A leucine on a helix of the target, carbon monoxide dehydrogenase from Caldivirga, offers its greasy side chain to an approaching binder, with prolines, glycines and other nonpolar residues nearby. Facing it is a helical minibinder of 92 residues. Every structure and effect on binding here is a computed estimate, presumably reasonable but never measured.

Our target: MKLSGQKAWGGEVNLGNLWQLIEGNTLTLVKCVPDTSDIRQIGPQEFEFKIMVQMGPVRGTFNSRVKITSIDRDTGKVTMTLNSKGPGAVMDASITAIIGESGVTYDADVKLTGLLAAVGERIIRNYIDGKLNEFLNNLVKLAKTGQC

Our starting binder: GPRLRRALRRIHRIARQLRALLDSARAGNDSPAVRARLEDIFDDLIRTLFQVFQQMENEAGTGGDPAEAARDAAAAQRMAELIQETRRHLDQ

Predicted structure:
Amino acid sequence: MKLSGQKAWGGEVNLGNLWQLIEGNTLTLVKCVPDTSDIRQIGPQEFEFKIMVQMGPVRGTFNSRVKITSIDRDTGKVTMTLNSKGPGAVMDASITAIIGESGVTYDADVKLTGLLAAVGERIIRNYIDGKLNEFLNNLVKLAKTGQC
Amino acid sequence: GPRLRRALRRIHRIARQLRALLDSARAGNDSPAVRARLEDIFDDLIRTLFQVFQQMENEAGTGGDPAEAARDAAAAQRMAELIQETRRHLDQ
Repeated sequence: MKLSGQKAWGGEVNLGNLWQLIEGNTLTLVKCVPDTSDIRQIGPQEFEFKIMVQMGPVRGTFNSRVKITSIDRDTGKVTMTLNSKGPGAVMDASITAIIGESGVTYDADVKLTGLLAAVGERIIRNYIDGKLNEFLNNLVKLAKTGQC
Repeated sequence: GPRLRRALRRIHRIARQLRALLDSARAGNDSPAVRARLEDIFDDLIRTLFQVFQQMENEAGTGGDPAEAARDAAAAQRMAELIQETRRHLDQ
């Protein structure tokens, strides 16, 4: 399953502060991901957390691991892997994001196993789209105020 | 445990209902009303199966009969296969 899109910042963003967080304090960014709990840093750019998913008939806690695999501030490019496991379901994703003044462009290759594959692509796209909007709005606030 | 037993009994009921309606629809008794009912039962099965898998995970550390746990997991997997089959029909 391939997901791609382009999202505008939900307000004025301090890209300088955002890049400092991406390069040096990524834990603070991860804490702004919606519906997460039990966040632990397990490596320099690697985190575990729980995320509550409510996506159509799917409702459950997923145990997730994210690893940022490359950061290139000159091109605005960040790559990462995400591995999530929930009740009867696995999601693995490779994500590329291009962070710019107007917003974020993203591409993801997503492998879904189990009950997630039955939900249908449109429902999954709409859910991810809404959560990404929420996350980007949180980042605007974080870069401006120091809090999500 | 008792919660898992109740959830498994409920999911078996839903799965029989879905199988019967799906088989009838495939045999030519398909209509917009039948597809709407398939969607309703399908969603109920997905929701219930997530609850079953969550309960299996909750009970995994409580010391139970491994053979019974394996049978329950196999039953849940067969229900996931029925869900995939139903999705393929609805997408036609």

That leucine is target L115. The binder's second helix lies against it and against target P57, V58 and P87, while binder R87, on the third helix, hydrogen-bonds to the backbone of target A118.

## I83->A

Binder I83, on the third helix, only grazes target L115 and A118. Does I83->A make a weaker binder?

It is predicted to be stronger, in fact, and becomes the current lead. A83 still grazes target A118, and binder Q84 now rests there too, although binder R87 loses its hydrogen bond and nears the like charge of target R122. Less bulk may let the helix settle, but these mixed changes offer no clear explanation.

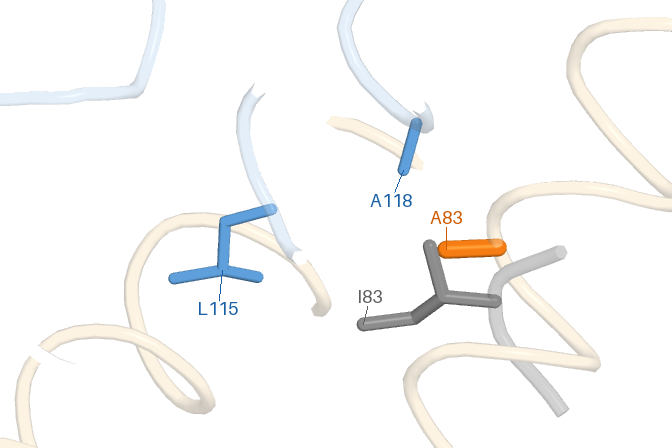
I83->A near target L115 and A118, with the old side chain gray, the new one orange and target residues blue. Here and below, any dashes link polar atoms that lie close in one sampled model; the text goes by what most predictions agree on, which may be fewer bonds.

## F50->I

Binder F50, on the second helix, spreads across target V58, F62, P87 and L115. Is the binder improved by F50->I?

It appears not; predicted binding worsens. Isoleucine keeps target V58 and L115 but misses F62 and P87, and binder R47 slips from target P57. The shorter side chain probably cannot cover what the ring does.

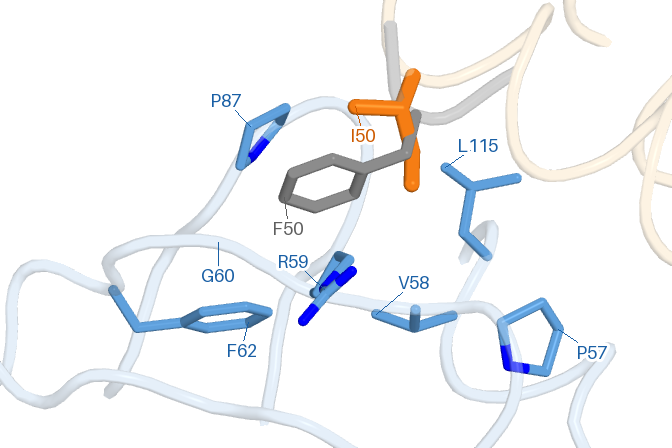
F50->I among target V58, F62, P87 and L115.

## F50->S

Now replace that same wide-reaching ring with a small polar group. Which binds more strongly, F50->S or the current lead?

The current lead does, by prediction. Serine hydrogen-bonds to the backbone of target R59 but gives up the ring's packing, while binder D43 and R47 loosen from target P57, and binder Q54 from target P87. The polar bond seems poor payment for so much lost surface.

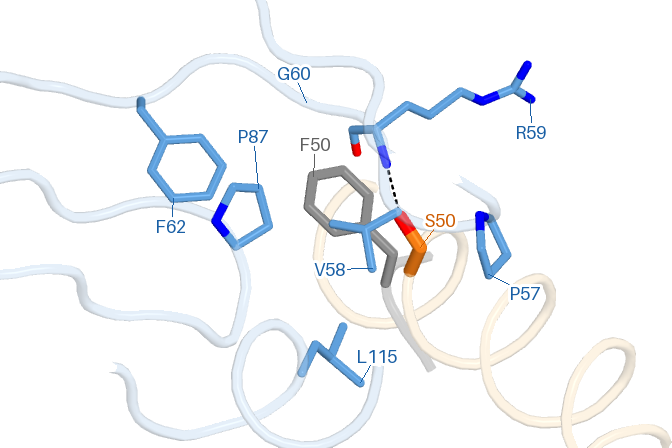
F50->S beside target V58, R59, F62 and P87.

## F50->V and A80->T

This mutant pairs F50->V, again removing the ring from target V58, F62, P87 and L115, with A80->T, at a third-helix alanine that brushes target A118. Does the binder become less sticky?

No, it is modelled as stickier, and both substitutions enter the current lead. V50 touches only target P87, but T80 lies against target G114 and L115. Binder Q84 and R87 hydrogen-bond to the backbone of target G114 and A118 respectively, R87 leaves target R122, and binder I46 reaches target V58. A better-seated third helix may outweigh the lost ring, though neither substitution can be credited alone.

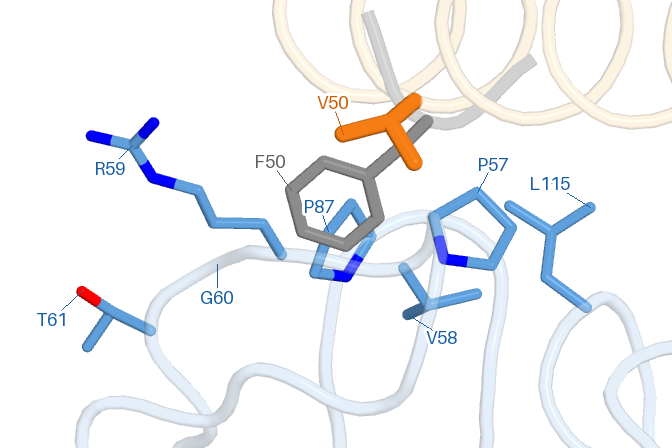
F50->V near target V58, P87 and L115.

## F53->H

Binder F53, on the second helix, covers target P87, G88 and L115. Would you say F53->H weakens binding?

The prediction is for equivalent binding, so we keep F53. Histidine holds target P87 and G88 but not L115. Binder R47 regains target P57, and binder Q84 loses its hydrogen bond. A flat ring, even a polar one, may suffice against this loop.

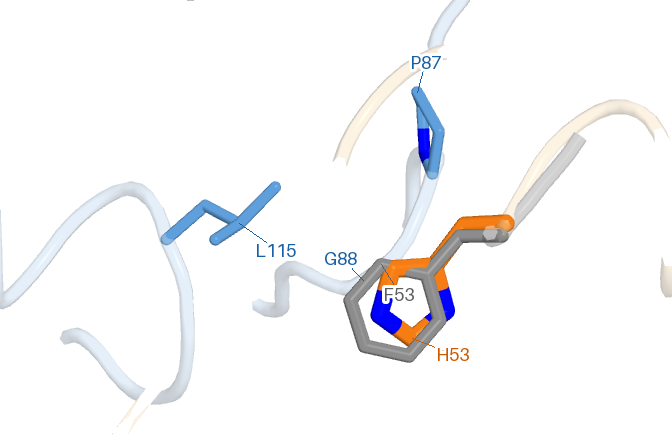
F53->H beside target P87, G88 and L115.

## I46->W and F53->M

On the second helix, binder I46 rests on target P57 and V58, and F53 on target P87, G88 and L115. Do I46->W and F53->M together improve matters?

Apparently not; computed binding is far worse. The mutant cannot be placed reliably on the target, so we have no contacts to read. Crowding by tryptophan, loss of the flat ring at 53, or both could be responsible.

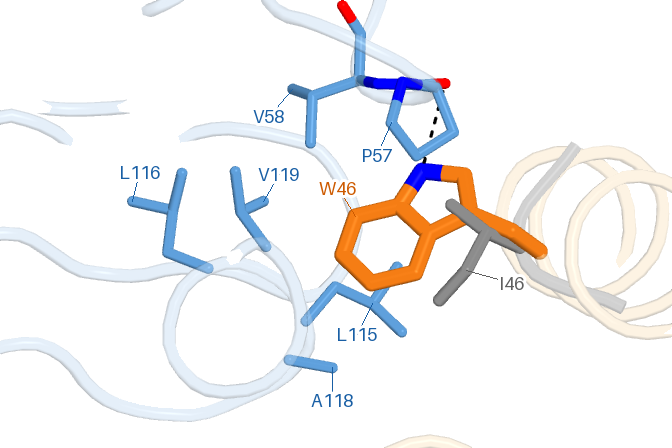
I46->W near target P57, V58, L115 and A118.

## H12->R and F53->Q

Binder H12, on the first helix, has no lasting target contact, whereas F53 spans target P87, G88 and L115. How would you rank H12->R plus F53->Q against the current lead?

The current lead is expected to bind more strongly. R12 also stays out of contact, and Q53 keeps target P87 and G88 but loses L115. Histidine loses L115 too without penalty, so the missing ring is the likelier cause, though R12 may contribute.

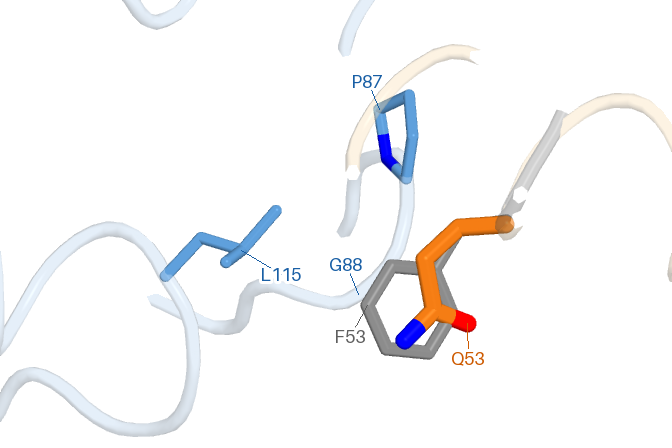
F53->Q beside target P87, G88 and L115.

## I46->T

I46->T puts a smaller, hydroxyl-bearing side chain where the binder's isoleucine meets target P57 and V58. Is the binder less sticky for it?

Yes, it is predicted to be less sticky. Threonine retains only target P57, and binder Q54 comes off target P87. This nonpolar patch probably prefers isoleucine's extra hydrocarbon.

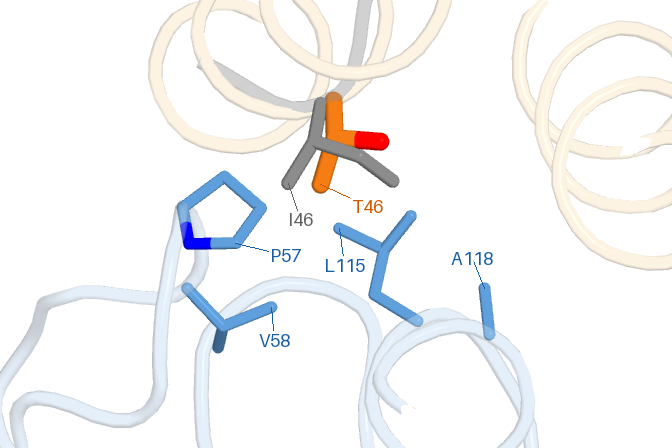
I46->T near target P57 and V58.

## D43->F

Binder D43, on the second helix, just skims target P57. Can you tell whether D43->F makes a weaker binder?

It is computed to be about equal, and is not carried forward. Phenylalanine settles against target P57 and I123, but binder I46 loses target V58, so gain and loss may cancel. Binder Q54 also gains a hydrogen bond to the backbone of target R59, to no evident advantage.

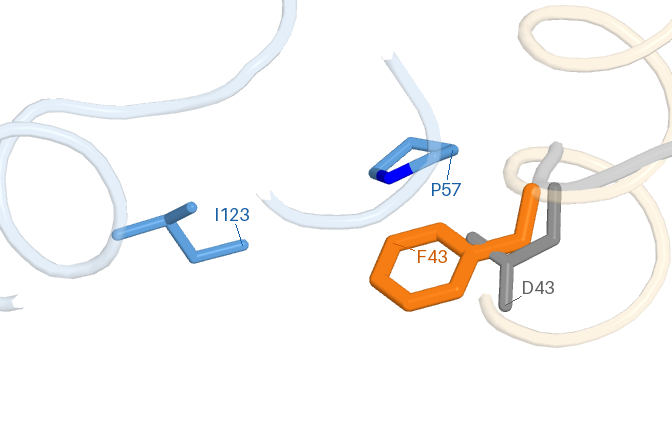
D43->F beside target P57 and I123.

## R47->P and A83->L

Binder R47, on the second helix, lightly touches target P57, as binder A83 does target A118. Is the design improved by R47->P with A83->L?

It seems not; predicted binding falls sharply. P47 still skims target P57, and L83 grazes target L115 and A118, so the contacts explain little. Proline may distort the helix, and leucine restores bulk like that of the original I83; we cannot separate the effects.

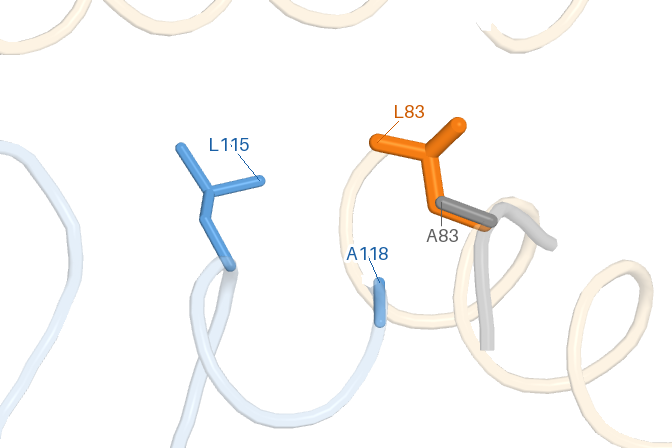
A83->L near target L115 and A118.

## L49->F and R87->W

Binder L49, on the second helix, leans on target L115. Binder R87 hydrogen-bonds to the backbone of target A118 and lies along A118, V119 and G120. Which binds better, the current lead or L49->F with R87->W?

The current lead, by a wide predicted margin. No trustworthy arrangement of the complex emerges. Either aromatic side chain might fit badly, and tryptophan may be unable to mimic arginine's bond to the backbone.

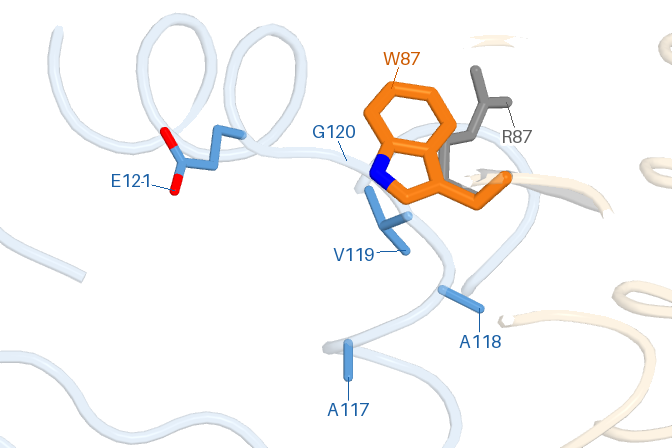
R87->W laid onto the earlier design's pose, near target A118, V119 and G120.

## R87->F

Take R87->F alone, replacing the binder arginine that bonds to target A118 and runs past V119 and G120. Does stickiness drop?

Yes, it is expected to drop greatly, and the binder's position becomes uncertain. Phenylalanine's side chain has no hydrogen-bond donor, which suggests that this exposed stretch of target backbone needs a polar partner with reach.

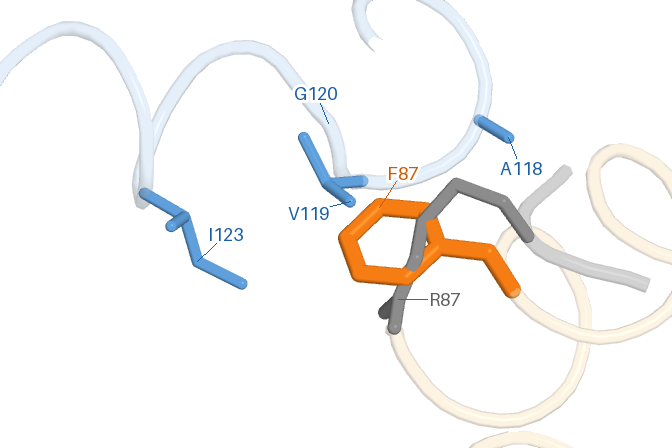
R87->F near target A118, V119, G120 and I123.

## A60->D

Binder A60 sits in a loop, making no consistent contact with the target. Might A60->D weaken the binder?

No, modelled binding is about the same, and the current lead stands. Aspartate finds no steady partner either, so its charge presumably faces water.

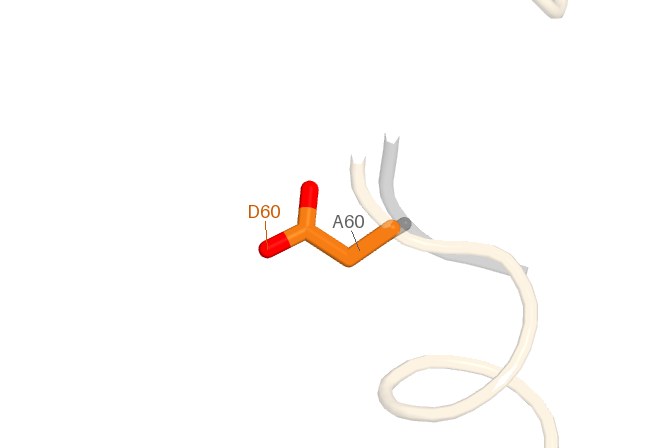
A60->D, with no target residue close enough to draw.

## I46->W

Consider I46->W by itself, where the binder's isoleucine contacts target P57 and V58. Is this an improvement?

It appears not; predicted binding is much worse, with no dependable placement on the target. Tryptophan thus does harm without any substitution at 53. Since threonine also fares poorly, the position seems to want a nonpolar side chain of moderate size.

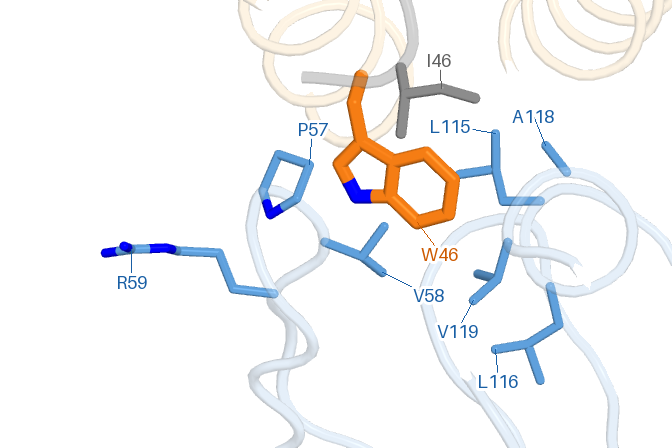
I46->W among target P57, V58, L115 and V119.

## F42->L

Binder F42, on the second helix, presses against target A118. Rank F42->L against the current lead: which holds more strongly?

The mutant is predicted to be far stronger, and becomes the current lead. Leucine itself only brushes target A118. However, binder I46 shifts from target V58 to A118, binder V50 picks up V58, and binder R47 rests on target P57, while binder Q84 leaves A118. Removing the ring may let its neighbors fit more closely.

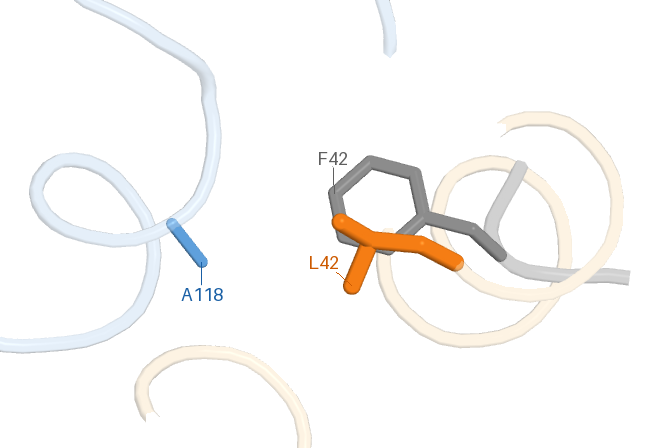
F42->L beside target A118.

## D43->T and R87->F

Binder D43 skims target P57, and binder R87 now hydrogen-bonds to the backbone of target A118 and V119. With D43->T and R87->F, does the binder become less sticky?

Yes, far less by computation, and no reliable complex is found. R87->F probably accounts for this, given its effect alone, while the part played by D43->T remains unknown.

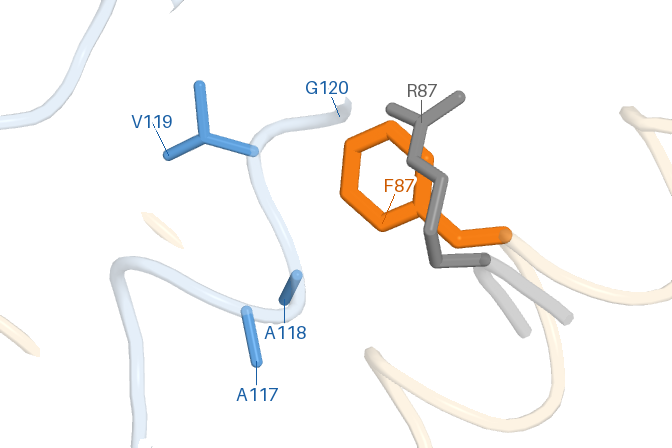
R87->F near target A117, A118, V119 and G120.

## What does this target want?

The best design carries F42->L, F50->V, A80->T and I83->A. Its interface is confidently modelled, and it is predicted to bind far better than the start.

Its sequence: GPRLRRALRRIHRIARQLRALLDSARAGNDSPAVRARLEDILDDLIRTLVQVFQQMENEAGTGGDPAEAARDAAAAQRMTELAQETRRHLDQ

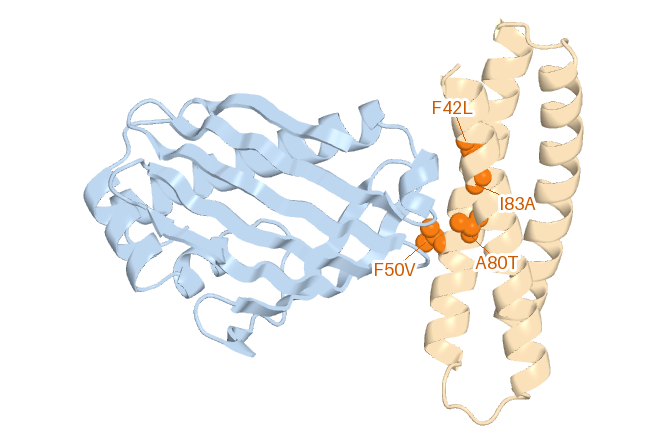
The whole final complex, with the target pale blue, the binder pale orange and side chains that differ from the start as orange spheres.

The predictions favor a second helix that lays nonpolar side chains across the target: medium-sized binder I46 on target P57 and A118, L49 on target L115, and a flat ring at 53, phenylalanine or histidine, over target P87 and G88. At binder position 50, phenylalanine beats isoleucine and serine, and valine is supported only alongside T80.

On the third helix, they favor arginine at 87, bonding to the backbone of target A118 and V119, accompanied in the best design by binder T80 and Q84 at target G114. Facing target A118, smaller side chains do better: leucine at binder position 42 and alanine at 83. Binder positions 43 and 60 tolerate the single substitutions tried.

The predictions argue against tryptophan or threonine at 46 and an aromatic ring at 87. Less certainly, because each comes paired with another substitution, they also disfavor glutamine at 53 and proline within the second helix.